# Mutating an antibody Fv against endonuclease NucS

The target, NucS from Pseudomonadota (possibly a single domain): MQAALRLNIEQLEPGLCIIDEGKERSVDSGFIDITARDAQRRTVVIELKTGVAGQRAIAQILSYMGDVLIAEDSVDTRGILVAGDFDDKAIAASRVVPNLTLKKYKVEFSFETAE

The starting Fv: VH: QVQLQQSGAELAKPGASVNLSCKASGYTFTDYYMHWVKQRPGQGLEWIGYISPKTGRASYNQQFKDKATLTADKSSSTAYMQLSRLTYEDSSVYYCARDLDWAKLDNEDSDVWGTGTTVTVSS VL: DVLMTQIPLSLPVSLGDQASISCRSSQNDKNSNFEHFLEWYLQKPGQSPKLLIYKASNRFSGVPDRFSGSGSGTDFTLKISRVEAEDLGVYYCFQSYYKPPTFGSGTKLEIK

Predicted complex (target, then binder):
Amino acid sequence: MQAALRLNIEQLEPGLCIIDEGKERSVDSGFIDITARDAQRRTVVIELKTGVAGQRAIAQILSYMGDVLIAEDSVDTRGILVAGDFDDKAIAASRVVPNLTLKKYKVEFSFETAE
Amino acid sequence: QVQLQQSGAELAKPGASVNLSCKASGYTFTDYYMHWVKQRPGQGLEWIGYISPKTGRASYNQQFKDKATLTADKSSSTAYMQLSRLTYEDSSVYYCARDLDWAKLDNEDSDVWGTGTTVTVSS
Amino acid sequence: DVLMTQIPLSLPVSLGDQASISCRSSQNDKNSNFEHFLEWYLQKPGQSPKLLIYKASNRFSGVPDRFSGSGSGTDFTLKISRVEAEDLGVYYCFQSYYKPPTFGSGTKLEIK
Repeated sequence: MQAALRLNIEQLEPGLCIIDEGKERSVDSGFIDITARDAQRRTVVIELKTGVAGQRAIAQILSYMGDVLIAEDSVDTRGILVAGDFDDKAIAASRVVPNLTLKKYKVEFSFETAE
Repeated sequence: QVQLQQSGAELAKPGASVNLSCKASGYTFTDYYMHWVKQRPGQGLEWIGYISPKTGRASYNQQFKDKATLTADKSSSTAYMQLSRLTYEDSSVYYCARDLDWAKLDNEDSDVWGTGTTVTVSS
Repeated sequence: DVLMTQIPLSLPVSLGDQASISCRSSQNDKNSNFEHFLEWYLQKPGQSPKLLIYKASNRFSGVPDRFSGSGSGTDFTLKISRVEAEDLGVYYCFQSYYKPPTFGSGTKLEIK
């Protein structure tokens, strides 16, 4: 899932450019799935959750955004939380965080027999 | 009509401080980072640092961390650089430059530099 | 710091010549998007720098099509297919992928 998102990062937001060199970034509060810059060169923390994201996912990405600010690589941060869906509490929390965007993904599967 | 208006030439003595200004117009000041660049007479360009006018936070080239202080005033759309403890080596032209916007690079207003402020440090 | 080395430092030309300016980075980690943060600027005498090329190969708005950028990895080139008098000045490459952002040493394009 993460590898597909990395290959298609501009589908998430035009102008995004990954800057973590294909690896999750270690910060004090954990590992950031994807670190990028947007079209205005702001640092963007991107987290991918499979399935439904709730309050814990919001708290996690906020912690990562805070750690990036402390690392002095960034004078500003944005967050993009990507999930299959969001529960009502995640949506409510996001309304008071203007530098955080919630995005849903949709996946189409195709299957072929290995031989 | 996007412009960066820089303050006028400064003459200062060694050990003094100067405050350079860069007034932005024609765009939303808080949407873009502001960079500062030094150029000594007949020399190349040196990156000093940049500031987010939105957050007020700045990041510096280590060589300038104890020399330059970047601030921004949202209400006047003006970025500032203070140069402290001036020496003769601080005599240079100082540019402000707005950061690029990849979404708008087909627009000539996306590459915006000030005209520079000359600082001369002399006894 | 990432060192951006430009070759040549001075490039004397006749009007109408092709010019080629090289820029090499001292660092580019595997799987990086370094080239997305590589730019070329021209500083004409007495003027501020002006953007020519962004993302290593894209011409900025209003830049004549005689300017072209190319390269990948650590090696980048700016070409001018037919030099005109308005092209004279000092050319700088610039990287903003690694901290701190750094300018190249500059290449002065001048008449023979």

The site centred on target residues 37–42, with C17, I18, I19 and E21 on one side and the stretch from L69 to D76 on the other. Numbering is sequential along each chain, not Kabat or IMGT. All structures and binding outcomes here are computational predictions, and none was measured. Each mutant was built on and compared with the current lead, initially the starting Fv.

## Contacts around target V75 and R37

Heavy S59→W with light S96→Y was predicted to weaken binding severely. Heavy S59 had only grazed target V75, while light S96 had hydrogen bonded to target R41 and, through its backbone, to target R37. The mutant had no reliable binding pose. Two large rings replacing serines may have crowded the interface, but either could have been responsible.

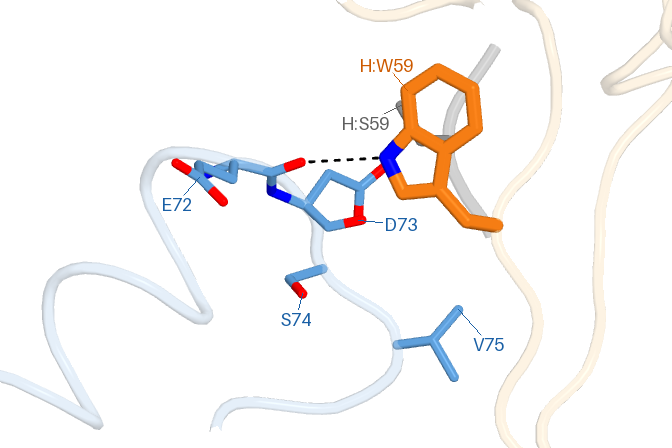
Heavy S59→W near target E72, D73, S74 and V75, with the old side chain gray, the new one orange and target residues blue. Here and below, any dashes link polar atoms that lie close in one sampled model; the description keeps to bonds found in a majority of the models.

With heavy Y33→S and light F37→R, computed binding went down sharply. The heavy tyrosine had rested against target R41, R42, V75 and D76, and the light phenylalanine against target C17, I19 and R37. No dependable pose remained. The pair removed two broad packing surfaces and put a positive charge where a ring had met an arginine.

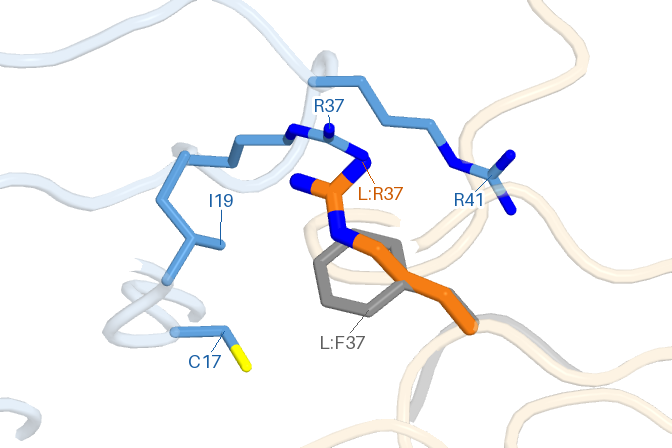
Light F37→R, overlaid on the earlier pose, with target C17, I19, R37 and R41.

Heavy Y33→Q alone was predicted to be strongly deleterious, again leaving the docking uncertain. Glutamine is longer than serine and can hydrogen bond, but it probably could not replace a flat ring spanning target V75 and the arginine side chains.

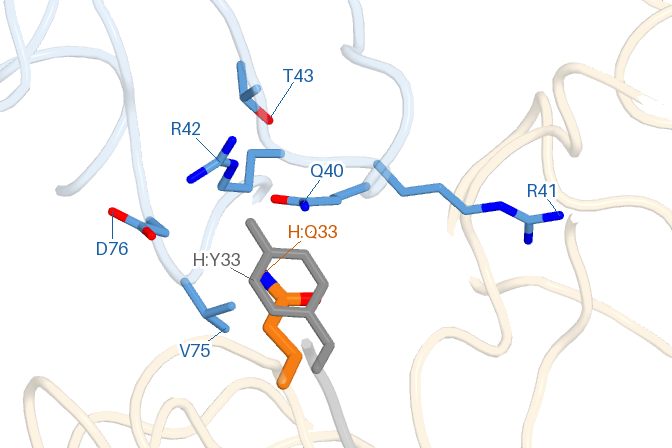
Heavy Y33→Q, overlaid on the earlier pose, with target R41, R42, V75 and D76.

Light F37→Q was predicted to diminish binding greatly and gave no trustworthy pose either. Since glutamine is uncharged, repulsion could not explain both substitutions here. More likely, target C17 and I19 needed a hydrophobic partner. The starting Fv remained the current lead.

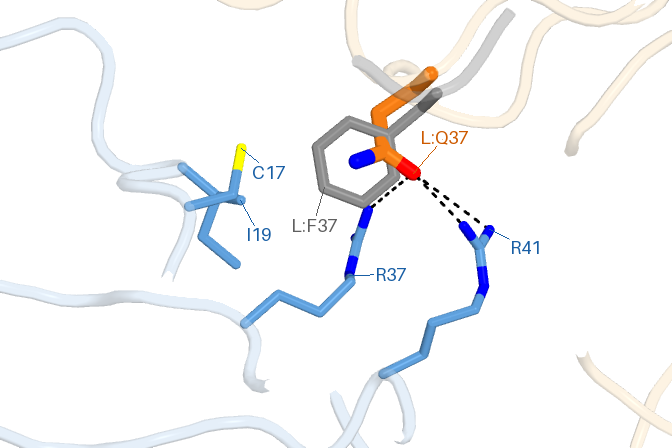
Light F37→Q beside target C17, I19, R37 and R41.

## Around target Q40 and R41

Heavy D31→H was predicted to be neutral and was not kept. The aspartate had only brushed target Q40, and the histidine made no lasting contact, although heavy S59 gained packing against target D73. This peripheral side chain seemed to contribute little.

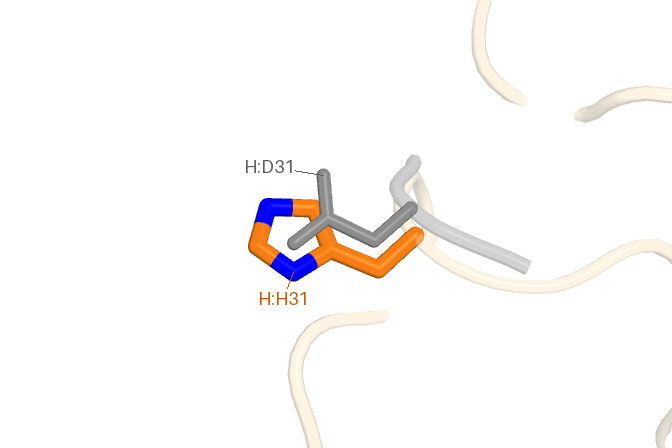
Heavy D31→H, with no target residue near enough to be drawn.

Light S96→M was predicted to strengthen binding, and this mutant became the current lead. The backbone hydrogen bond to target R37 survived, while the bond to target R41 gave way to packing against that residue. An arginine has a hydrocarbon stem below its charged tip, and a flexible methionine may have fitted along it in a way that neither a small serine nor a rigid tyrosine could.

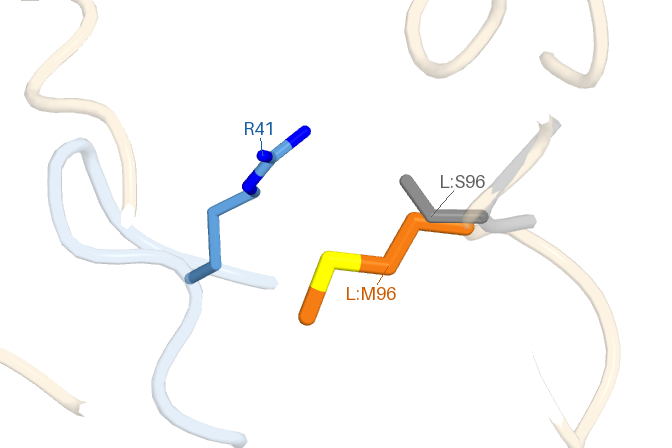
Light S96→M beside target R41.

Heavy D99→T left computed binding about unchanged and was not carried forward. The aspartate had packed against target R41 and formed a salt bridge with it, whereas threonine leaned on target Q40. Heavy Y33 lost contact with target R41 and D76, but heavy D31, R57 and S59 gained hydrogen bonds to target Q40, S74 and D73, respectively. The salt bridge appeared dispensable, perhaps because these bonds compensated.

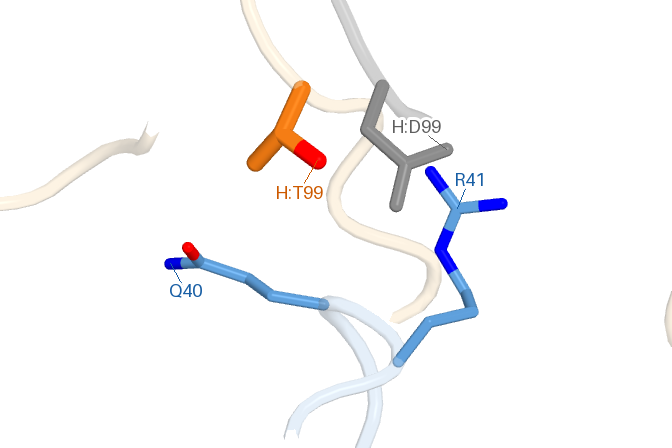
Heavy D99→T with target Q40 and R41.

Combining heavy L100→R with light K99→V was predicted to weaken binding substantially. The leucine's packing against target R41 became a close encounter between two positive charges. The lysine had hydrogen bonded to target S74 and the backbone of target E72, but valine scarcely reached E72. Repulsion and lost hydrogen bonds were both plausible causes, and this mutant could not separate them.

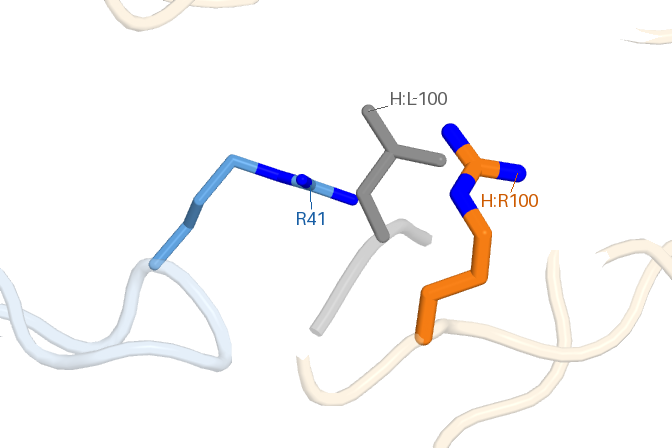
Heavy L100→R beside target R41.

## The flanking loops and their neighbours

Computed binding fell steeply with heavy L100→M and light N31→R. The original residues had packed against target R41 and E21, respectively, and neither replacement held a steady contact. Heavy W102 and light F37 also lost their packing on target R41, suggesting a wider loosening around it. Offering an arginine to the acidic E21 did not produce a salt bridge.

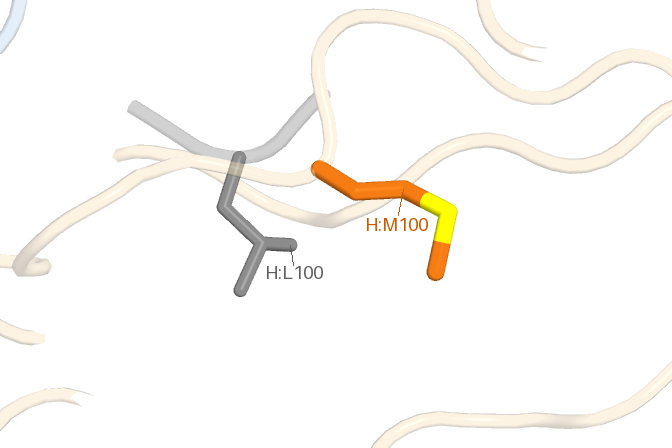
Heavy L100→M, with the earlier binder overlaid on the new pose and no target residue near enough to be drawn.

Light N31→D by itself was predicted to have little effect, so the current lead stayed. The contact with target E21 disappeared, as might happen between two acids. That contact was apparently worth little, so its loss alone probably did not explain the preceding result.

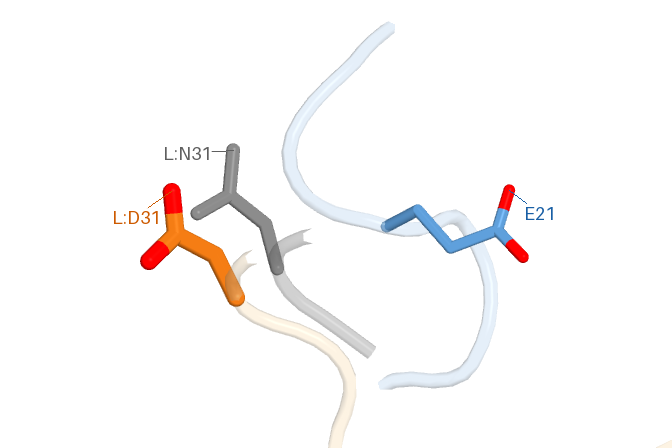
Light N31→D near target E21.

Heavy Y50→I with heavy A58→Q was predicted to be highly deleterious. The tyrosine had packed against target V75, which isoleucine only skimmed, while position 58 stayed at the fringe of target D73 and V75. Heavy S52 also lost its contact with V75, and new hydrogen bonds to target D73 and D76 did not make up the difference. Poorer enclosure of the valine was a likely cause, though the glutamine may have contributed.

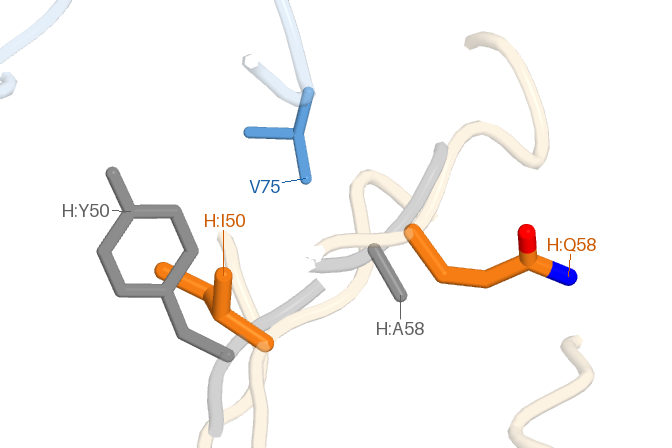
Heavy Y50→I and A58→Q near target V75.

## CDR-H3 and the surroundings of target R41

Light E39→Q was predicted to diminish binding drastically. The glutamate had formed a salt bridge with target R41, and the mutant had no credible pose. Glutamine keeps nearly the same shape, which pointed to the charge as the important feature. The two acids facing R41 were thus unequal in the predictions, since heavy D99 had proved replaceable.

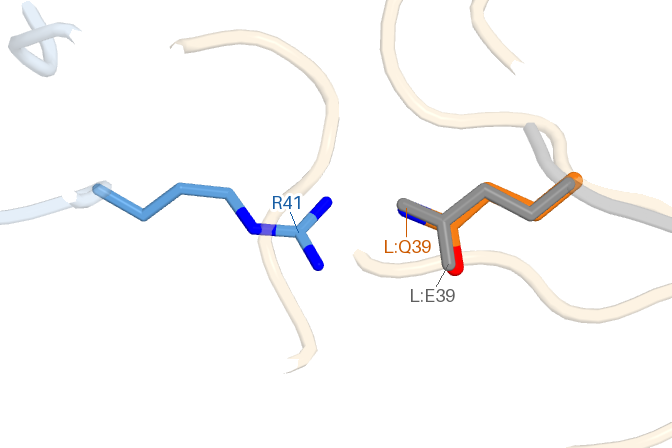
Light E39→Q, overlaid on the earlier pose, with target R41.

Heavy D99→N with heavy L100→Y was predicted to boost binding, and both mutations joined light M96 in the current lead. Asparagine traded the salt bridge for hydrogen bonds to target R41 and the backbone of target Q40. Tyrosine kept the packing on R41 and added a hydrogen bond to it through its own backbone. Heavy R57, S59 and W102 also gained bonds to the target backbone at S74, D73 and G15, while heavy Y33 let go of R41. A neutral amide and a ring may have suited the arginine well, but neither mutation was tested alone.

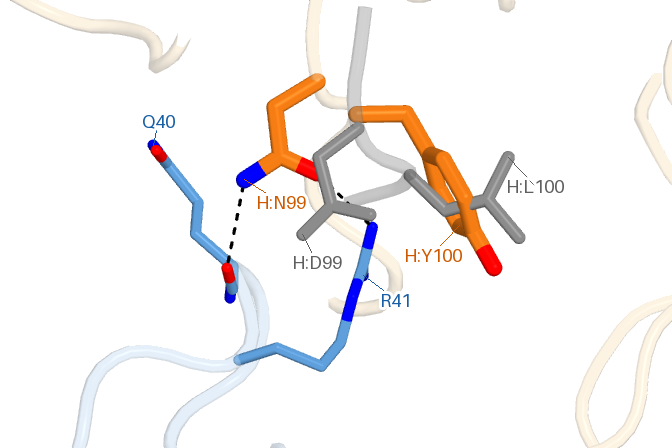
Heavy D99→N and L100→Y with target Q40 and R41.

With heavy W102→R and light N31→Y, computed binding went down by a wide margin. Tryptophan had covered target G15, A39 and R41 and hydrogen bonded to the G15 backbone. Arginine retained only the packing and backbone bond with A39. The light tyrosine hardly met target E21, and light S32 and Y97 lost their contacts with it. Light E39 regained a salt bridge to target R41 that was absent in the current lead, yet this was not enough. Losing the indole ring looked costly, though the two mutations were not separated.

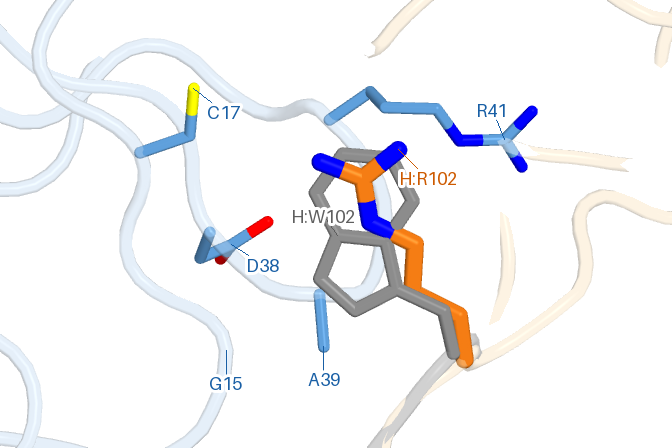
Heavy W102→R with target G15, C17, A39 and R41.

## What the NucS site asks of a binder

The best design carried light S96→M, heavy D99→N and heavy L100→Y, and was predicted to bind far better than the starting Fv, with a confidently modelled interface.

Its sequence: VH: QVQLQQSGAELAKPGASVNLSCKASGYTFTDYYMHWVKQRPGQGLEWIGYISPKTGRASYNQQFKDKATLTADKSSSTAYMQLSRLTYEDSSVYYCARNYDWAKLDNEDSDVWGTGTTVTVSS VL: DVLMTQIPLSLPVSLGDQASISCRSSQNDKNSNFEHFLEWYLQKPGQSPKLLIYKASNRFSGVPDRFSGSGSGTDFTLKISRVEAEDLGVYYCFQMYYKPPTFGSGTKLEIK

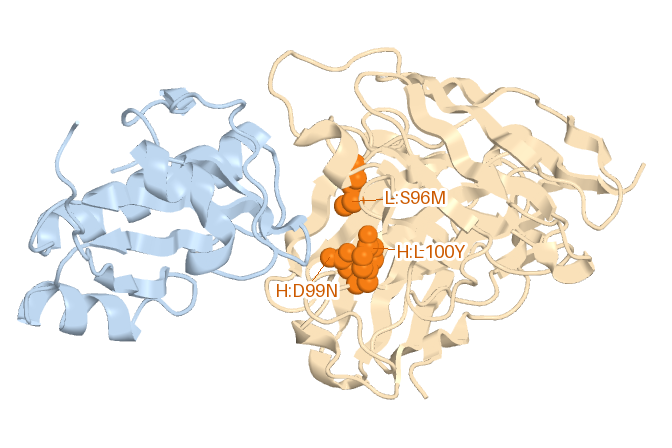
The final complex, with the target pale blue, the binder pale orange and side chains that differ from the start as orange spheres.

The predictions favor aromatic rings at heavy Y33, over target R42, V75 and D76, and at light F37, over target C17, I19 and R37. Single changes to glutamine support both. Heavy Y50 and W102 also look worth keeping, although that evidence comes from double mutants.

Around target R41, they favor a flexible hydrophobic side chain at light 96 and the pairing of asparagine and tyrosine at heavy 99 and 100. They also favor keeping the acid at light 39. Neither its salt bridge nor the methionine's packing on R41 persisted in the final model, so those explanations remain tentative. Light K99, which ended up in a salt bridge with target D73, is best left alone, while heavy 31 and light 31 each tolerated a substitution.

The changes to avoid are polar replacements for the packing rings, large rings at heavy 59 and light 96 together, and added positive charge near target R37 or R41, though arginines were only tried alongside other mutations.